Designing a minibinder for a heavy-metal-associated domain

A small protein domain offers a binder little room to grip. The helices and loops at this site mix greasy methionines with polar side chains and backbone groups, and a binder must cover the former without stranding the latter away from water. The target is a heavy-metal-associated domain-containing protein from Petroclostridium, and the binder is a helical protein of 94 residues.

Target sequence: MSSAVFNVQGMTCGNCVDMIRSSVGAIKGVDNVKINFDNKQVKVDFNPSMVQEQEIKNTITEMGYGIK

Starting binder: SRSEEMVRIARRSGGKYAKILHARGYDASEDEEEYEKLPDTVEGLAEAMLEEFAEADELAEDPENLSEEDMKKMARGQLIAMKFMRVVAEELNN

In silico complex, binder last:
């Protein structure tokens, strides 16, 4: 089980946070999504045998949010 | 698979609705009663998406001219997307 932390740009509202949490949580292999709205960080716990960090990153950027 | 395709649709459309509603000062989280009334199954939520995203997507083409009623329709679309993804995630983790 692995973890990644993403610094997400454009995550400026509660609706957006809810959509990101829901969207990332629906990736097969993601076990947990924790969002720190104050510092714009999304922490994801995932099974690296089922999903790669890059796929999680792609999901977030496909929603229109930047990642540093 | 079919669930993965529907999830991609929910992400794209729901994300679009959330950004537009935020720009207009509408907070879909205030519609908690509407969220609870939505179906609790993958099948029911997928049907709701098919019925309601077409209109919400049309409204999204002219986001600066949305009435309050239009924004409520779009907010319902966002809530459907969110609940669909939550229910799918629950099934993936069972």
């Amino acid at each position: 089980m692995s973890s990644a932390v993403f610094n997400v740009q454009g995550m400026t509202c509660g609706n957006c946070v809810d959509m990101i949490r829901s969207s990332v949580g629906a990736i097969k292999g993601v076990d947990n999504v924790k969002i720190n709205f104050d510092n714009k960080q999304v922490k994801v716990d995932f099974n690296p045998s089922m999903v790669q960090e890059q796929e999680i990153k792609n999901t977030i950027t496909e929603m229109g949010y930047g990642i540093k | 698979s079919r669930s993965e395709e529907m999830v991609r649709i929910a992400r794209r459309s729901g994300g679009k609705y959330a950004k537009i509603l935020h720009a207009r000062g509408y907070d879909a989280s205030e519609d908690e009663e509407e969220y609870e009334k939505l179906p609790d199954t993958v099948e029911g939520l997928a049907e709701a998406m098919l019925e309601e995203f077409a209109e919400a997507d049309e409204l999204a083409e002219d986001p600066e001219n949305l009435s309050e009623e239009d924004m409520k329709k779009m907010a319902r679309g966002q809530l459907i997307a969110m609940k669909f993804m939550r229910v799918v995630a629950e099934e993936l983790n069972n």

All structures and outcomes here come from computational prediction, so real binding may differ. Every mutation is in the binder. Each mutant is built from and compared with the baseline, the best design up to that point.

1. Problem: Would the L21V mutant be a stronger or a weaker candidate for binding the target? Solution: Weaker, the prediction suggests, so the starting design remains the baseline. The binder's L21, in helix 1, only grazes target N15, and with valine the complex cannot be modelled reliably. So light a contact hardly explains the loss, though a β-branched residue may suit the helix less well.

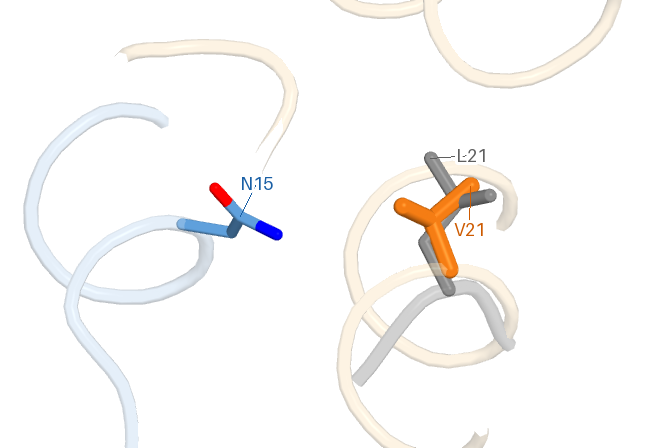
L21V overlaid on the baseline pose near target N15, with the old side chain gray, the new one orange and target residues blue. Dashes in these pictures mark polar contacts in a single prediction; the text goes by what most predictions agree on, which may be fewer bonds.

2. Problem: Judge A18F+M82L+M85G: does predicted binding drop? Solution: Yes, it drops, and the mutant is set aside. In the baseline, the binder's A18 rests on target N15, while its helix 4 methionines cover target D18 and M19 (from M82) and M19, S22, S23 and A26 (from M85). The mutant has no dependable pose. Glycine removes a broad contact and tends to loosen helices, but any of the three mutations could be responsible.

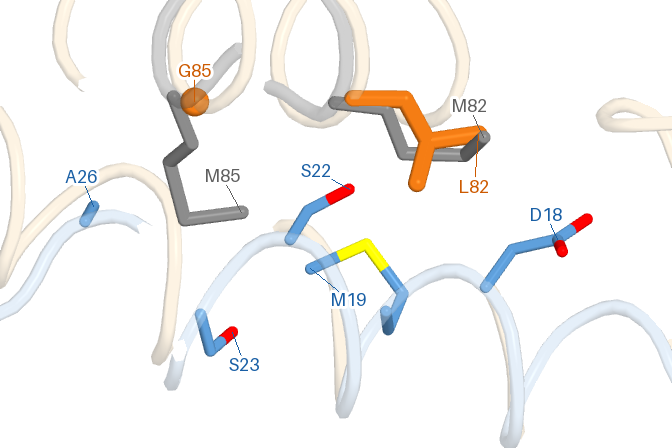
M82L and M85G overlaid on the baseline pose beside target D18, M19, S22, S23 and A26.

3. Problem: True or false: H22D changes predicted binding very little. Solution: False; it improves, and H22D enters the baseline. The binder's H22, in helix 1, lies against target C13. Aspartate keeps that contact and adds hydrogen bonds to the target's N15 side chain and the backbone of N15 and C16. Those residues begin a helix, where free backbone NH groups welcome a carboxylate, which probably explains the gain.

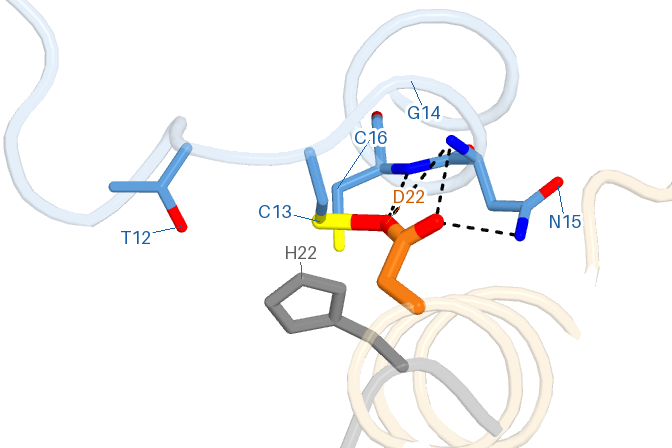
H22D beside target residues T12 through C16.

4. Problem: Would A18L+Q78M+R86N disrupt binding? Solution: No, it is predicted to enhance binding, and all three mutations are kept. The binder's L18 presents more nonpolar surface than alanine to the same target residues, N15, C16 and M19. In helix 4, N86 hydrogen-bonds to target S22, where arginine had no lasting partner, while M78 touches target N15 and M19 more lightly than glutamine did. The pose shifts, costing the binder's D22 its bonds to target N15 and its packing on C13. Credit cannot yet be divided.

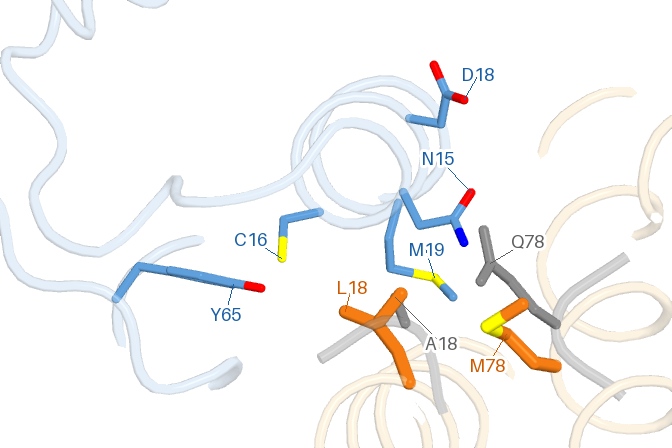
A18L and Q78M with target N15, C16, D18, M19 and Y65.

5. Problem: Does D22S+D31E reduce binding? Solution: Yes, in the model it does, and the baseline stands. The binder's D22 now only brushes target T12 and C13, and serine brushes C13 alone. In binder helix 2, E31 loses the faint contact that aspartate made with target N15. These small differences explain little, although removing a negative charge near the start of the target helix might matter.

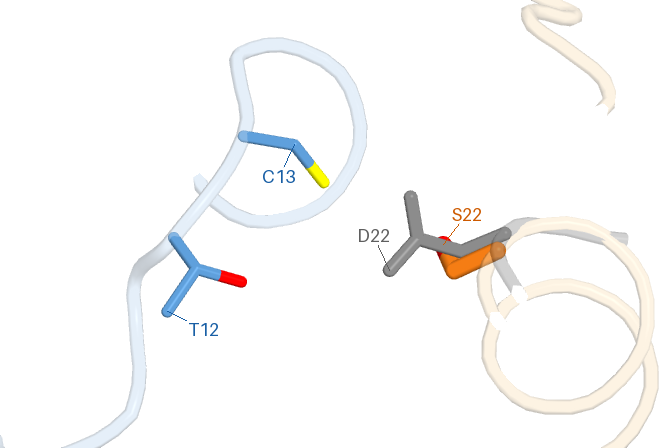
D22S near target T12 and C13.

6. Problem: Is S3L+K19H+A28P a stronger or a weaker candidate? Solution: Far weaker by prediction, so it is dropped. The binder's S3 has no stable target contact, its K19 skims target M63, G64 and Y65, and its loop residue A28 skims target N15. No trustworthy pose emerges for the mutant. Proline may distort the loop, but these peripheral contacts do not identify a cause.

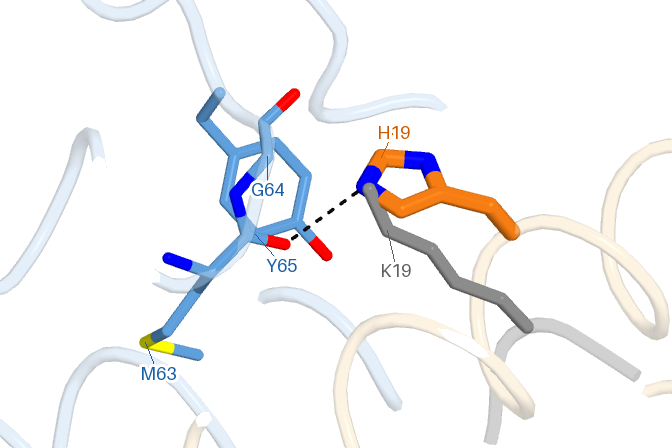
K19H near target M63, G64 and Y65.

7. Problem: Consider D31N+A89K+L92Y: does binding fall? Solution: Yes, it is expected to fall, leaving the baseline unchanged. In binder helix 4, K89 keeps alanine's contact with target G25 and adds hydrogen bonds to the backbone of G25 and V30. Y92 covers target A26 and K28 as leucine did, and bonds to the A26 backbone. The binder's N31 loses a slight touch on target N15. The contacts leave the decline unexplained, a reminder that extra hydrogen bonds do not guarantee a better design.

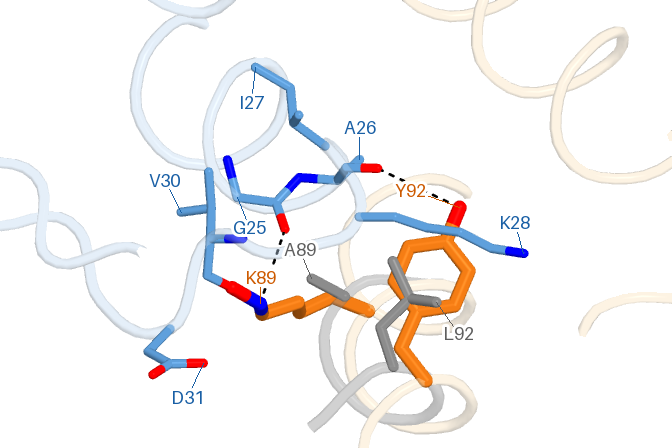
L92Y and A89K with target G25 through K28, V30 and D31.

8. Problem: True or false: M82K makes little difference to binding. Solution: False; predicted binding deteriorates sharply, and methionine stays. The binder's M82 lies across target D18 and M19. Lysine forms a salt bridge with D18 but gives up M19, and the binder's R11 loses its contact with target M63. An exposed ion pair, competing with water, apparently cannot repay the lost hydrophobic packing.

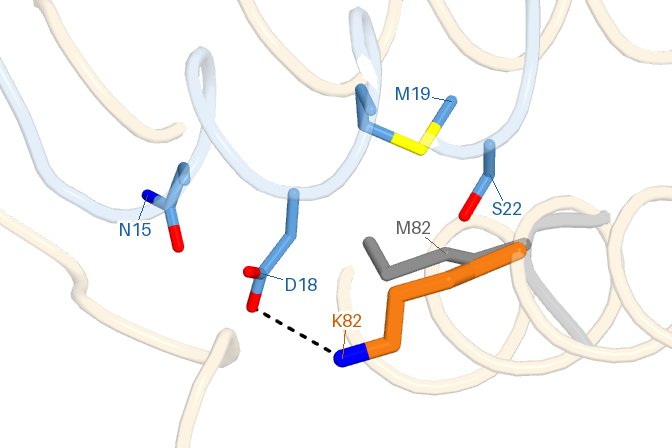
M82K with target N15, D18, M19 and S22.

9. Problem: Would G15A+K16R disturb binding? Solution: No, modelled binding looks about the same, and the baseline is retained. In helix 1, the binder's G15 scarcely meets target M19, whereas alanine's methyl group settles against target M63. Neither lysine nor arginine at binder position 16 holds a target contact. The added methyl seems to be tolerated without a clear benefit here.

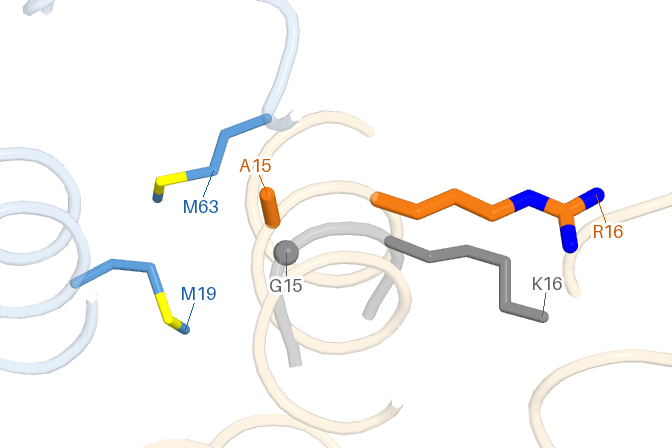
G15A and K16R near target M19 and M63.

10. Problem: Does G15A+A89H weaken binding? Solution: No, it increases predicted binding, and the pair joins the baseline. The binder's A15 again meets target M63. Its H89 keeps alanine's packing on target G25 and adds a hydrogen bond to that residue's backbone, which has no side chain to shield it. Since G15A brought no gain alongside K16R, histidine is the likelier contributor. Lysine also bonded here, in a weaker triple mutant, so the bond alone may not be the whole explanation.

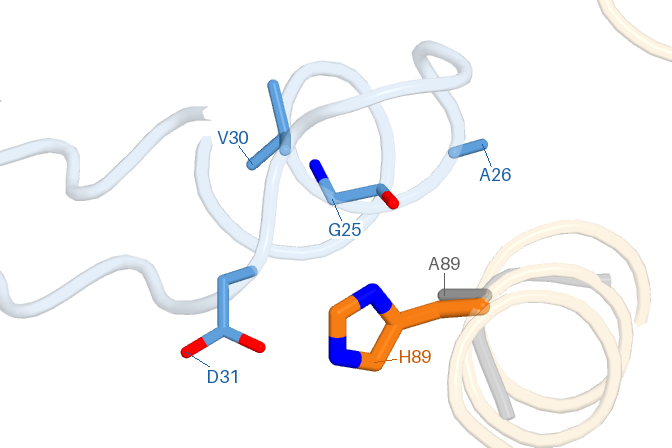
A89H with target G25, A26, V30 and D31.

11. Problem: Would E4K+A15V+L18R make a stronger or a weaker candidate? Solution: Much weaker, the model suggests, and it is discarded. In the baseline, the binder's E4 grazes target K28, its A15 meets target M63, and its L18 nestles against target N15, C16 and M19. The mutant cannot be placed with confidence. Arginine would bring charge to a largely nonpolar contact, and lysine might repel target K28, but neither effect is isolated.

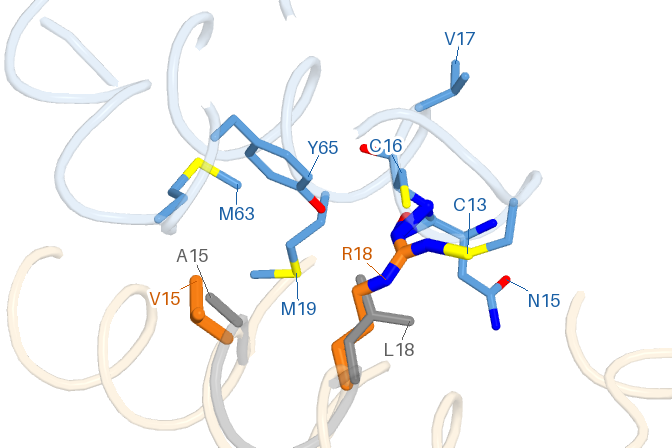
L18R and A15V with target C13, N15, C16, M19, M63 and Y65.

12. Problem: Judge L18A+A46M: does binding drop? Solution: Yes, the predicted drop is large, so neither mutation is kept. The binder's A18 still touches target N15 and C16 but falls short of M19, and the binder's M82 loses M19 too. The binder's D22 regains its hydrogen bonds to target N15 without rescuing the design. Binder position 46, in helix 3, makes no steady target contact with either side chain. Uncovering target M19 is therefore the likelier cause, though an effect of M46 on folding remains possible.

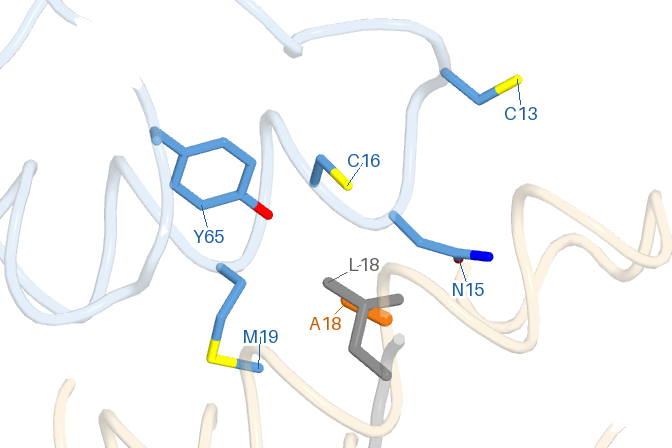
L18A with target C13, N15, C16, M19 and Y65.

13. Problem: True or false: V7F leaves binding nearly unchanged. Solution: False; computed binding deteriorates greatly, and valine stays. Both side chains pack on target A26 from binder helix 1. With phenylalanine, however, the binder's R11 loses its hydrogen bond to the backbone of target S23 and forms a salt bridge with target E62. The bulky ring plausibly crowds this spot and displaces a useful anchor.

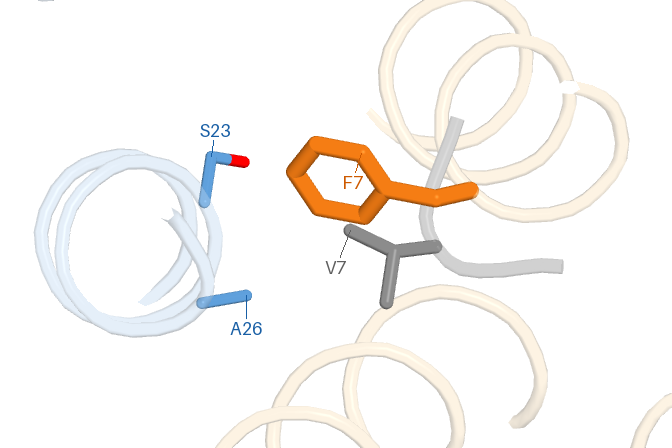
V7F beside target S23 and A26.

14. Problem: Would E4N+A28M+M82L disrupt binding? Solution: Yes, binding suffers in the prediction, and the baseline stands. The binder's N4 loses a weak contact with target K28, its M28 rests more fully on target N15 than alanine did, and its L82 preserves methionine's contacts with target D18 and M19. The binder's R11 also leaves target M63. No single cause stands out, and matching methionine's contacts does not establish leucine as an equal substitute.

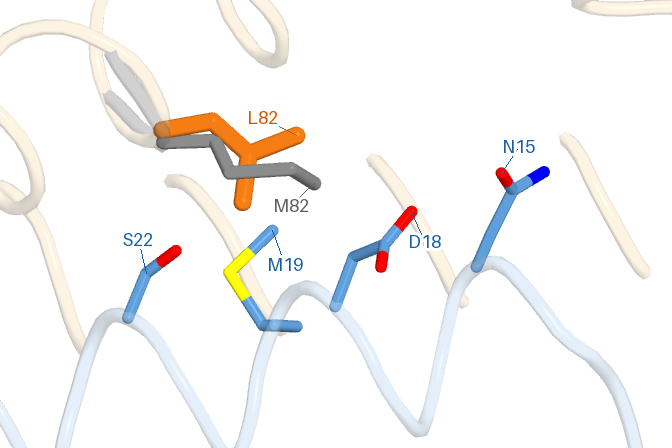
M82L with target N15, D18, M19 and S22.

15. Problem: Does A15G+L18K+M78V reduce binding? Solution: Yes, it is predicted to, and the mutant is not carried forward. The binder adopts a different pose. Its K18 abandons leucine's place on target N15, C16 and M19 to lie against G64 and Y65, bonding to the G64 backbone. Its G15 merely skims target E62 through G64, and its V78 loses a faint hold on target N15 and M19. The pattern again suggests that position 18 needs a hydrophobic side chain.

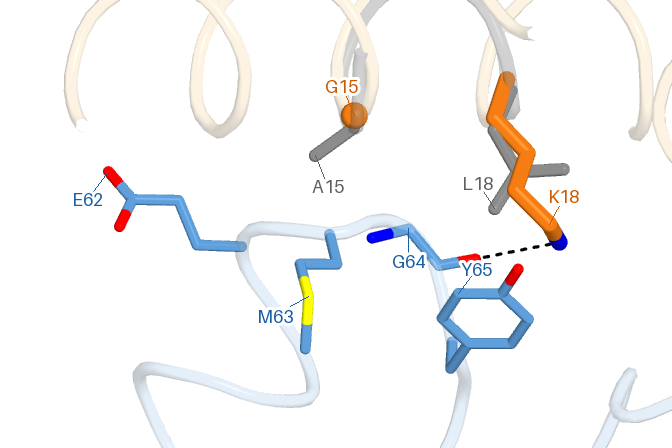
L18K and A15G near target E62 through Y65, with the earlier binder overlaid on the new pose.

16. Problem: Would A15V+D31R+L92P be a stronger or a weaker candidate? Solution: Weaker, as modelled, so the baseline remains. The binder's V15 reaches target M19 as well as M63. However, its R31 loses the hydrogen bond that aspartate makes to target N15 in this baseline, and its P92 loses leucine's contact with target K28. Proline may also fray the end of helix 4. These losses could outweigh any benefit from valine.

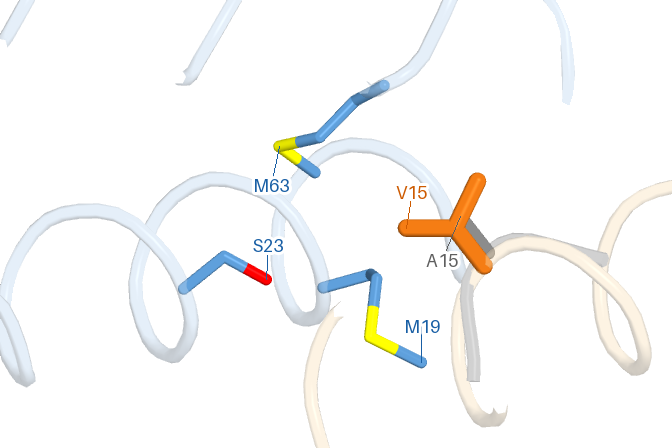
A15V with target M19, S23 and M63.

17. Problem: Consider E4W+A15Q+L92M: does binding decline? Solution: No, predicted binding climbs, and this mutant becomes the baseline. The binder's W4 lies against target K28, whose long aliphatic stem suits an aromatic ring, where glutamate only brushed it. Its Q15 keeps alanine's contact with target M63, extends to Y65, and hydrogen-bonds to both the M63 backbone and the Y65 side chain. Its M92 adds target A26 to leucine's contact with K28, and its H89 now also bonds to the backbone of target D31. Any of these could contribute.

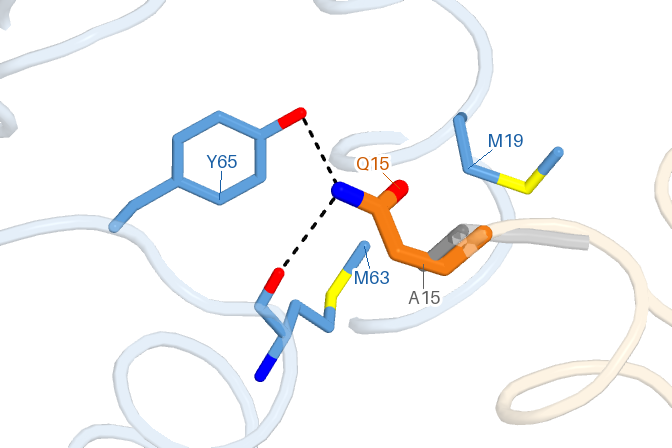
A15Q with target M19, M63 and Y65.

18. Problem: True or false: N86I has little effect on binding. Solution: False; expected binding falls steeply, and asparagine is retained. The binder's N86 hydrogen-bonds to target S22, whereas isoleucine cannot make that bond and hardly reaches the serine. This lone mutation suggests that the serine hydroxyl is best met by a compact polar partner.

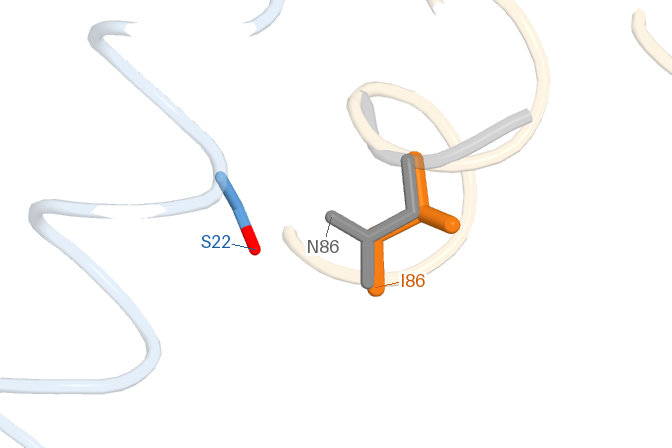
N86I beside target S22.

19. Problem: Would V7L+R11H+N86L disrupt binding? Solution: Yes, severely in the prediction, and the baseline is unchanged. The binder's V7 lightly touches target A26, its R11 bonds to the target's S23 backbone while packing on S23 and T59, and its N86 bonds to target S22. The mutant yields no reliable pose. Histidine is probably too short to replace arginine, and leucine at 86 has no polar group, but their effects cannot be separated from each other or from V7L.

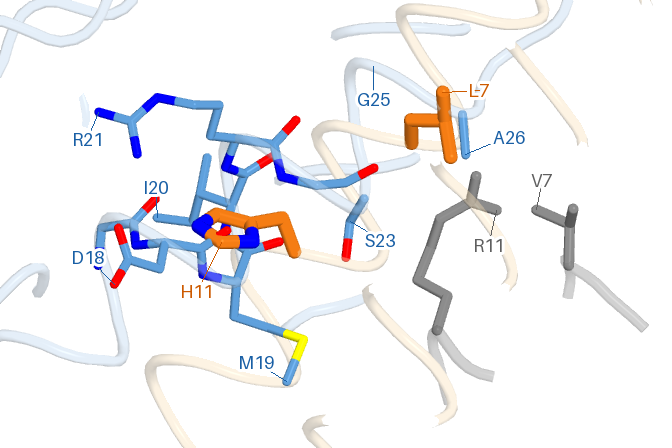
R11H and V7L overlaid on the baseline pose, with target V17 through S23, G25 and A26.

The best design overall is mutant 17, which carries E4W+G15Q+A18L+H22D+Q78M+R86N+A89H+L92M relative to the start. Its predicted binding is far better than the starting design's, and its interface is modelled with confidence.

Final binder: SRSWEMVRIARRSGQKYLKILDARGYDASEDEEEYEKLPDTVEGLAEAMLEEFAEADELAEDPENLSEEDMKKMARGMLIAMKFMNVVHEEMNN

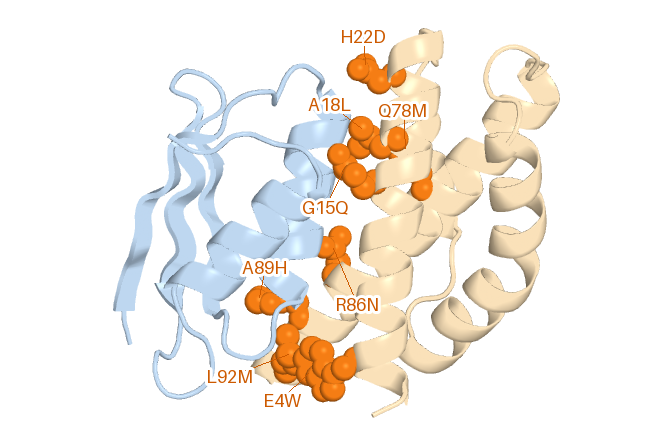
The whole final complex, with the target pale blue, the binder pale orange and side chains that differ from the start as orange spheres.

The predictions favor a binder that grips the target's N15 to A26 stretch using helices 1 and 4. At the center, they favor sizeable hydrophobic side chains: the binder's L18 and M82 around target M19, and its M85 over target S22, S23 and A26. Around these belong well-placed polar groups, with binder D22 near target C13, N86 bonded to target S22, and R11 bonded to the target's S23 backbone.

At the edges, the preferred binder has Q15 against target M63 and Y65, H89 against the backbone of target G25 and D31, and W4 and M92 flanking target K28, although each arrived with other mutations. The predictions argue against charge at binder position 82, a bulky ring at 7 and a greasy residue at 86, and less directly against shrinking or charging position 18. A new salt bridge or hydrogen bond is not expected to pay if it comes at the cost of uncovering target M19.